# Mutating a nanobody against a macro domain

The target is a macro domain-containing protein from Anaerolineaceae, possibly one domain of a longer chain. The site consists mostly of loops, some rich in glycine, bordered by helices.

Target sequence: MSQCIRSTNLSPQASLEICQGDITLEAVDAVVNAANAHLIHGGGVAAAIARRAGLPLDKESREWVQQHGPVTHTAPALTSAGAMPARYVIHAVGPIWGEGSEEPRLAETIHAVLALASQNGFASLAFPAISTGIYGFPKQLAAPIFFNTIQSYFTAEPESSIKLVRIVLYDQATLDAFLGEFDRWTANR

Starting nanobody (VHH): EVQLVESGGGLVQPGGSLRLSCAASGYTFDTGMAGWYRQAPGKGREFVAAIDRYGGTEYADSVKGRFTISRDNSKNTVYLQMNSLRAEDTAVYYCAADRGPFDFEVYWGQGTQVTVSS

Modelled complex:
Amino acid sequence: MSQCIRSTNLSPQASLEICQGDITLEAVDAVVNAANAHLIHGGGVAAAIARRAGLPLDKESREWVQQHGPVTHTAPALTSAGAMPARYVIHAVGPIWGEGSEEPRLAETIHAVLALASQNGFASLAFPAISTGIYGFPKQLAAPIFFNTIQSYFTAEPESSIKLVRIVLYDQATLDAFLGEFDRWTANR
Amino acid sequence: EVQLVESGGGLVQPGGSLRLSCAASGYTFDTGMAGWYRQAPGKGREFVAAIDRYGGTEYADSVKGRFTISRDNSKNTVYLQMNSLRAEDTAVYYCAADRGPFDFEVYWGQGTQVTVSS
Repeated sequence: MSQCIRSTNLSPQASLEICQGDITLEAVDAVVNAANAHLIHGGGVAAAIARRAGLPLDKESREWVQQHGPVTHTAPALTSAGAMPARYVIHAVGPIWGEGSEEPRLAETIHAVLALASQNGFASLAFPAISTGIYGFPKQLAAPIFFNTIQSYFTAEPESSIKLVRIVLYDQATLDAFLGEFDRWTANR
Repeated sequence: EVQLVESGGGLVQPGGSLRLSCAASGYTFDTGMAGWYRQAPGKGREFVAAIDRYGGTEYADSVKGRFTISRDNSKNTVYLQMNSLRAEDTAVYYCAADRGPFDFEVYWGQGTQVTVSS
């Protein structure tokens, strides 16, 4: 179970939490995977998700790509969560830092995840810090994009089924960056 | 202390080949994702290739079919085989590694220079 350290309201019905913990243990409707476009889950949080979920997630991932082609920033994939407490996994492909248009692409990725979750009637979901690992997105730059995009989504979609958005972070450096930017963001809004 | 040390850079003519190596100390490559980035003068660092713990690979479009990333776990070393080199491949090449399945921290090497010119 994660330990939630910061919380704020996104709307009268929905909240955002920043938590420290293992995202694969989240008992939410959907866990978001920091995926590659081919859904080959061999490193980072994707490997942890695939190991905890087991064989069904890898098989469904392969089938999804066979049917739809590689995942894009605007069209995340959905699979079951296998043996994880979550019900589903949303596989999101974030930008690689240095390829250009990284900031709007990260926002598009987060928005597309929220849209897919709402379309499926999900009430809760948990994000990792997409793109901030080996893809190289600076953590201090990524954090406010998460906060702004999530807030903007609930402002635009007040009828969304989503009541809880968690950002679940494992390592202290990423957590500290997101907590610092969260406090700055809340002070200025 | 984790150290990633690149080697194998140098001067090569267009169409030539080089093989870069990245040896790790204080880190074991078979636990996560490793990769290569490059930075040309006056440009940002760009992704080149990555390899996961299963040996699965990913490449930037600009290098697909010419570059091959590989790993030798017995030597704790990641390689980049660069074939059919072009002037635009001239850059400092950096090795990168994640810290494991949950961590979003990345270790960087100091870089090795590759220069492609006639």

Numbering is sequential along each chain, with no antibody scheme applied. All structures and binding outcomes here are computational estimates, not measurements. Each design mutates the incumbent, the best so far, and is compared with it.

## Design 1: D103V

What does valine do in place of CDR3 Asp103?

Prediction: It is predicted to impair binding. Asp103 rests against target Asp171, so valine removes a pairing of like charges, yet the complex cannot be modelled reliably. The contacts do not explain why. The starting nanobody remains the incumbent.

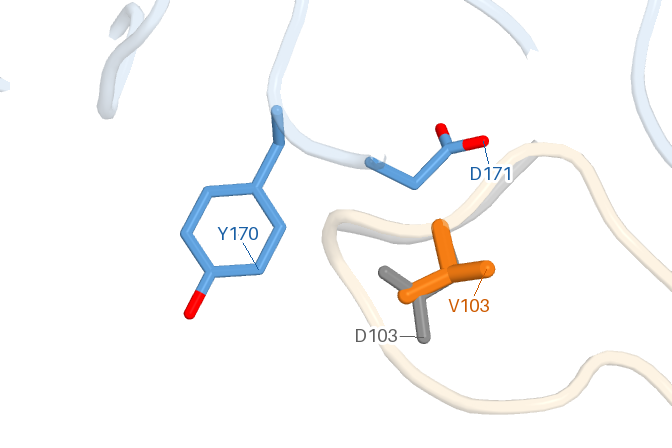
D103V near target Tyr170 and Asp171, with the old side chain gray, the new one orange and target residues blue. The close-ups each come from a single predicted structure, whose polar contacts are dashed; only those that persist from model to model count as bonds in the text.

## Design 2: A96Q/A97F/D98I

How do three bulkier CDR3 residues fare?

Prediction: The combination is computed to be unfavorable. Binder Ala96 grazes target Ile134, Asp98 grazes target Gly44 and Ile134, and Ala97 has no consistent contact. No dependable binding geometry emerges, perhaps because of crowding, and the mutations are dropped.

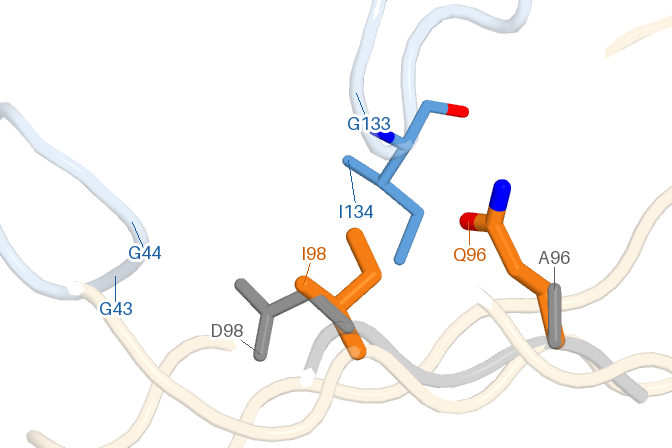
D98I and A96Q overlaid on the earlier pose, near target Gly43, Gly44, Gly133 and Ile134.

## Design 3: D98E

What if CDR3 Asp98 grows by one methylene?

Prediction: The change is predicted to improve binding. Where aspartate only brushes the target, glutamate hydrogen-bonds to the backbone of target Gly44. The extra length probably brings the carboxylate within reach. This becomes the incumbent.

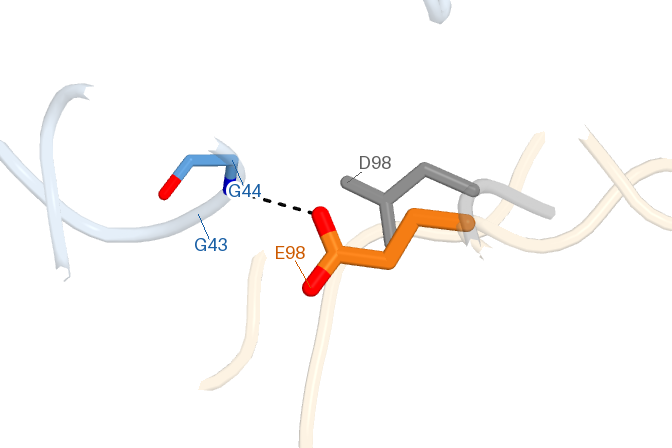
D98E beside target Gly43 and Gly44.

## Design 4: R53H/E98Y/F104L

What follows from histidine in CDR2, with tyrosine and leucine in CDR3?

Prediction: The set is computed to be strongly unfavorable. In the incumbent, Arg53 shares a backbone hydrogen bond with target Gly42, Glu98 bonds to target Gly44, and Phe104 nestles among target Val45, Pro128, Ala129, Thr132, Gly133 and Thr174. The variant's placement is uncertain, and no single mutation can be blamed.

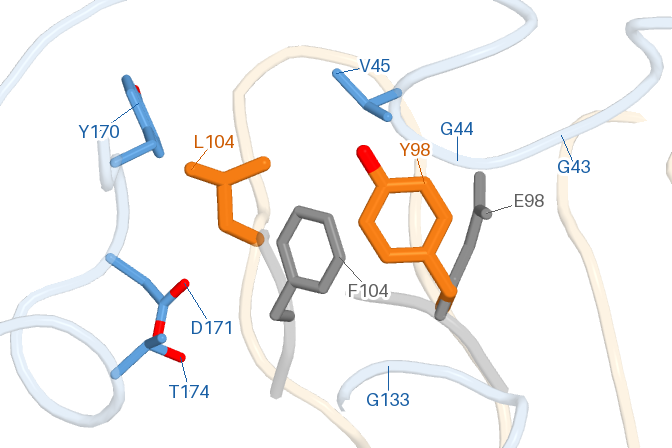
F104L and E98Y overlaid on the earlier pose, near target Gly44, Val45, Gly133 and Thr174.

## Design 5: D52Q

How does glutamine compare with CDR2 Asp52?

Prediction: It is predicted to impair binding severely. Asp52 lies against target Gly42, whereas the longer, neutral glutamine yields no trustworthy complex. That lone contact does not explain so large a loss.

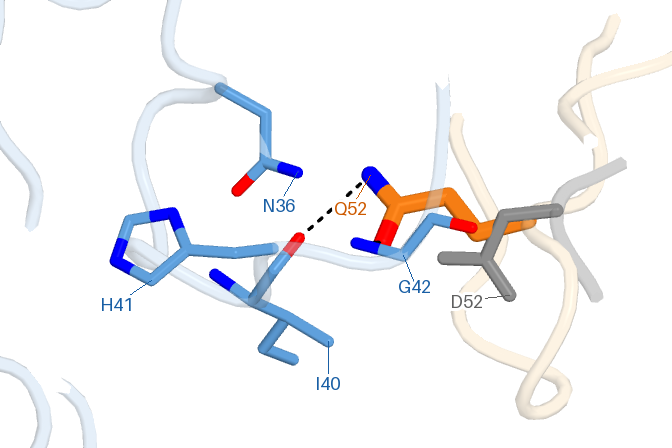
D52Q near target Asn36, Ile40, His41 and Gly42.

## Design 6: M33K/D52L/F102H

What happens with one mutation in each CDR?

Prediction: Together they are computed to be highly unfavorable. CDR1 Met33 touches target Gly43 and Ile134, Asp52 touches target Gly42, and CDR3 Phe102 covers target Asp22, Thr24, Ala48 and Tyr170. The variant finds no convincing position. Having already proved sensitive, position 52 could account for this alone.

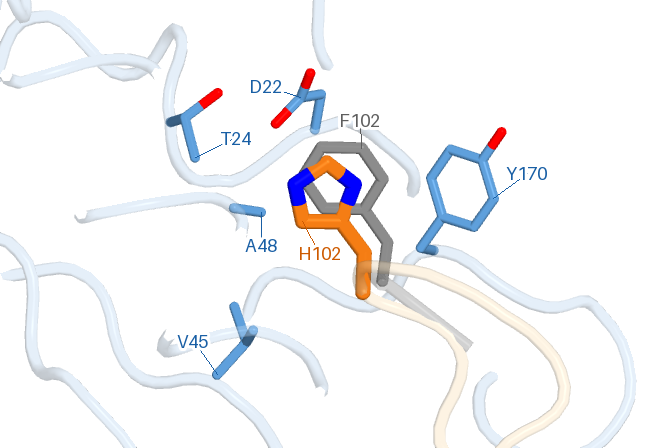
F102H near target Asp22, Thr24, Val45, Ala48 and Tyr170.

## Design 7: D52Y

What about an aromatic ring at CDR2 position 52?

Prediction: Tyrosine is predicted to impair binding greatly. It replaces the small carboxylate beside target Gly42, and the interface is left undefined. Neither a larger polar residue nor an aromatic one stands in for aspartate, so the incumbent holds.

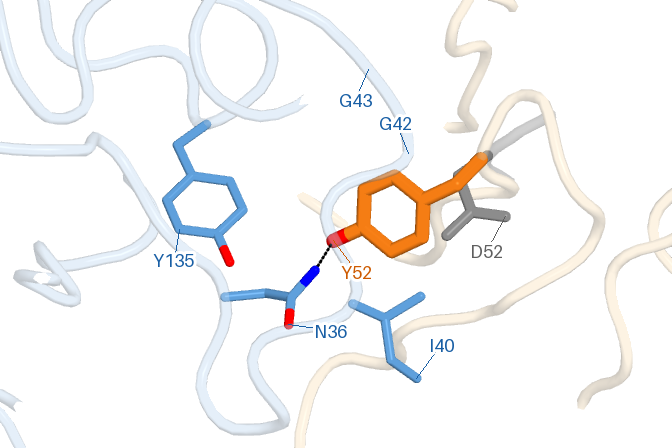
D52Y near target Asn36, Ile40, Gly42, Gly43 and Tyr135.

## Design 8: E98I/F102R/F104D

How does CDR3 respond to isoleucine and two charged replacements?

Prediction: The result is computed to be very unfavorable. Isoleucine cannot make Glu98's side-chain hydrogen bond to target Gly44, and the rings facing target Ala48 and Thr132 both give way to charges. Without a reliable complex, these effects cannot be separated.

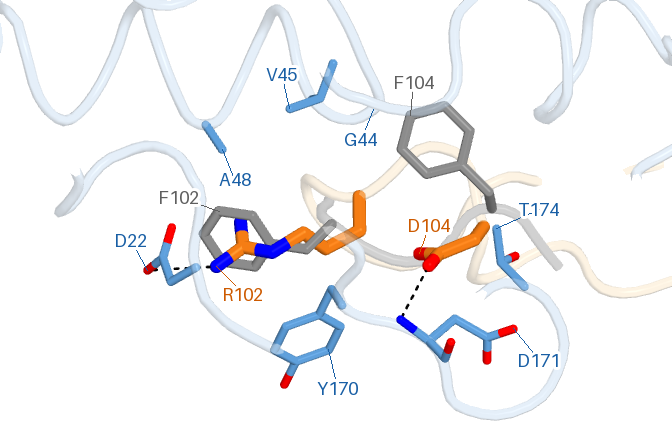
F104D and F102R near target Asp22, Val45, Ala48, Tyr170, Asp171 and Thr174.

## Design 9: E98R

What does reversing the charge of CDR3 Glu98 do?

Prediction: Arginine is predicted to impair binding sharply. Glutamate bonds to the backbone of target Gly44, probably by accepting a hydrogen bond, which arginine's side chain cannot do. The variant has no credible placement, suggesting that chemistry matters here as well as reach.

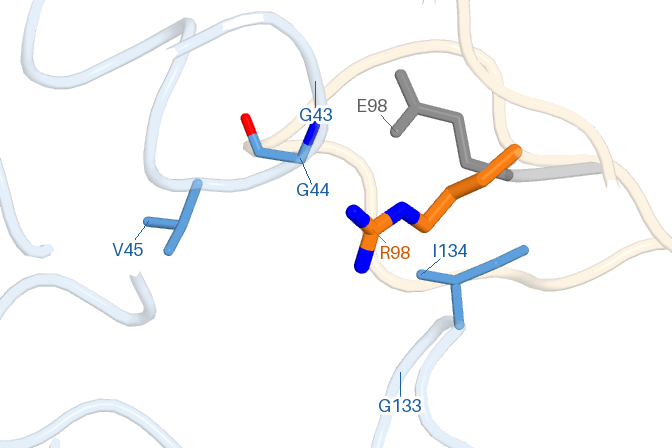
E98R overlaid on the earlier pose, near target Gly43, Gly44, Val45, Gly133 and Ile134.

## Design 10: E98K/D103N/F104P

What do lysine, asparagine and proline bring to CDR3?

Prediction: The trio is computed to be markedly unfavorable. Lysine removes the carboxylate at target Gly44, and asparagine neutralizes the charge beside target Asp171. Proline lacks a backbone NH at a position whose backbone bonds to target Lys139 and Asp171. The geometry is unresolved, and blame remains uncertain.

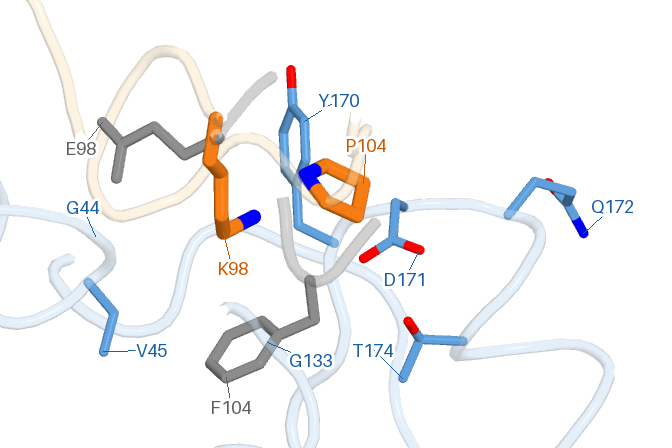
F104P and E98K overlaid on the earlier pose, near target Gly44, Val45, Asp171 and Thr174.

## Design 11: F104D/E105D

How do adjacent aspartates fare in CDR3?

Prediction: The pair is predicted to improve binding. Asp104 trades the ring's broad contact for hydrogen bonds: its backbone engages target Thr132 and Thr174, and its side chain the backbone of target Tyr170 and Asp171. Asp105 keeps glutamate's salt bridge with target Lys139, while still lying near the like-charged Asp171.

Elsewhere, binder Arg99 gains a salt bridge with target Asp171 and Tyr37 bonds to target Gly136, while Pro101 loses its backbone bond with target Val45. The loop appears to resettle around polar contacts, though neither mutation can claim sole credit. Both enter the incumbent, so F104D's presence in design 8 did not rule it out.

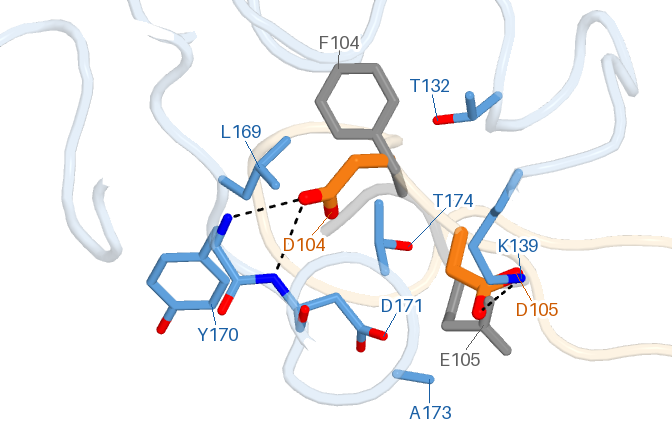
F104D and E105D near target Thr132, Lys139, Tyr170, Asp171 and Thr174.

## Design 12: P101D/F102R/D103L

What if the three preceding CDR3 residues change?

Prediction: This is computed to be deeply unfavorable. Pro101 and Phe102 lean on target Tyr170, and Asp103 now hydrogen-bonds to the backbone of target Gly133 and Ile134. No clear binding mode survives. Losing proline's rigidity, the nonpolar contact or the carboxylate could each contribute.

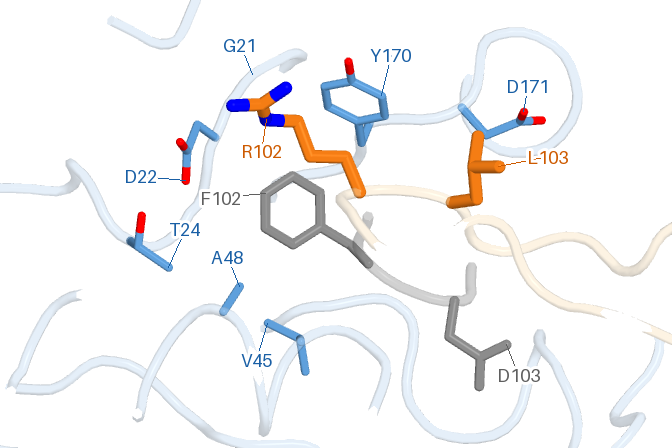
D103L and F102R overlaid on the earlier pose, near target Asp22, Ala48, Tyr170 and Asp171.

## Design 13: G56Y

What does tyrosine do in place of CDR2 Gly56?

Prediction: It is predicted to improve binding. Glycine makes no lasting contact, whereas tyrosine lies across target Asn36, His38 and Ile40 and hydrogen-bonds to His38. Covering this unused surface probably explains the gain, and Tyr56 joins the incumbent.

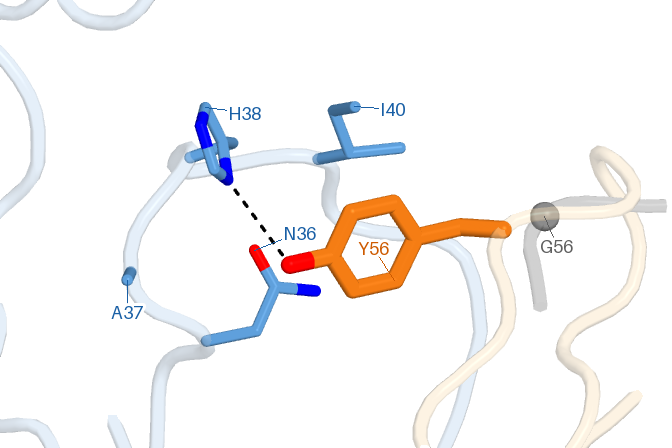
G56Y near target Asn36, Ala37, His38 and Ile40.

## Design 14: D52S

How does a smaller residue fare at CDR2 position 52?

Prediction: Serine is predicted to impair binding heavily, although it still touches target Gly42. Excess bulk therefore cannot explain every loss here. The carboxylate itself may matter, perhaps by shaping CDR2, but the contacts do not establish this. Asp52 stays.

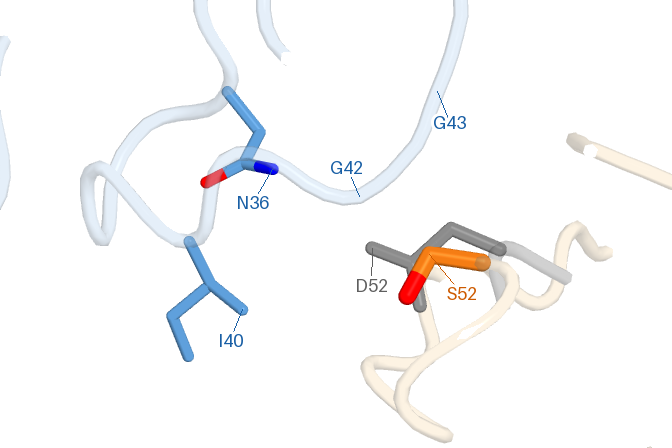
D52S near target Asn36, Ile40, Gly42 and Gly43.

## Design 15: M33Q/F102L/V106L

What comes of glutamine in CDR1 and two leucines in CDR3?

Prediction: The combination is computed to be favorable. Gln33 keeps methionine's contacts with target Gly43 and Ile134. Leu102 retains target Asp22, Ala48 and Tyr170 but loses Ile23 and Val45. Leu106 only skims target Gly133 and Ile134, which valine pressed against.

Binder Asp61 gains a backbone hydrogen bond to target Glu99, while the Arg99 salt bridge and Tyr37's bond to target Gly136 disappear. These shifts do not readily explain the gain. All three mutations are kept.

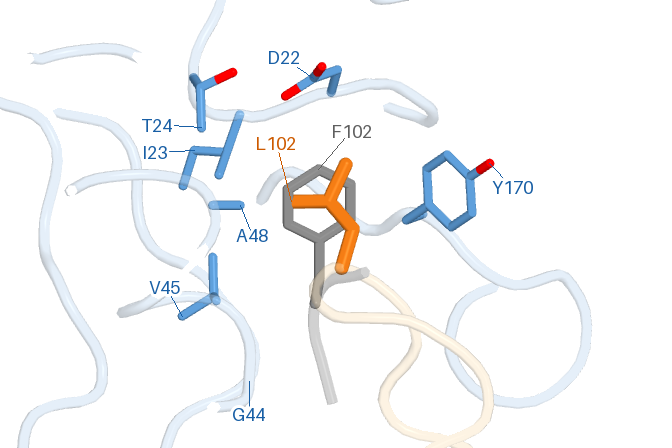
F102L near target Asp22, Ile23, Val45, Ala48 and Tyr170.

## What the predictions favor

Design 15 is the best overall, carrying M33Q/G56Y/D98E/F102L/F104D/E105D/V106L. It is predicted to bind far better than the starting nanobody, with a confidently modelled interface.

Final sequence: EVQLVESGGGLVQPGGSLRLSCAASGYTFDTGQAGWYRQAPGKGREFVAAIDRYGYTEYADSVKGRFTISRDNSKNTVYLQMNSLRAEDTAVYYCAAERGPLDDDLYWGQGTQVTVSS

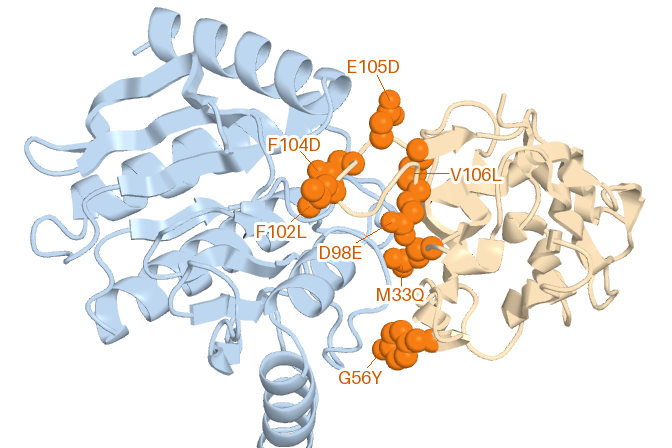
The final complex, with the target pale blue, the binder pale orange and side chains that differ from the start as orange spheres.

The predictions favor gripping the target's glycine-rich loop through its backbone: binder Glu98 bonds to Gly44, Arg53 to Gly42 and, in the final model, Pro101 again to Val45. They also favor aspartate at binder position 52 and tyrosine at 56, the latter covering target Asn36, His38 and Ile40.

Binder position 102 appears to suit a nonpolar side chain against target Ala48 and Tyr170. Aspartates at 103–105 are accepted beside target Asp171 despite their shared charge, though the salt bridge to target Lys139 is absent from the final model. Binder Tyr37, Phe47 and Glu58, never varied, hold target Ile134, Ile96 and Tyr135 respectively.

The predictions argue against replacing binder Asp52, putting a positive charge at 98, or swapping Asp103 for valine merely to relieve repulsion. Arginine or histidine at 102 also warrants caution, although each appears only alongside other mutations.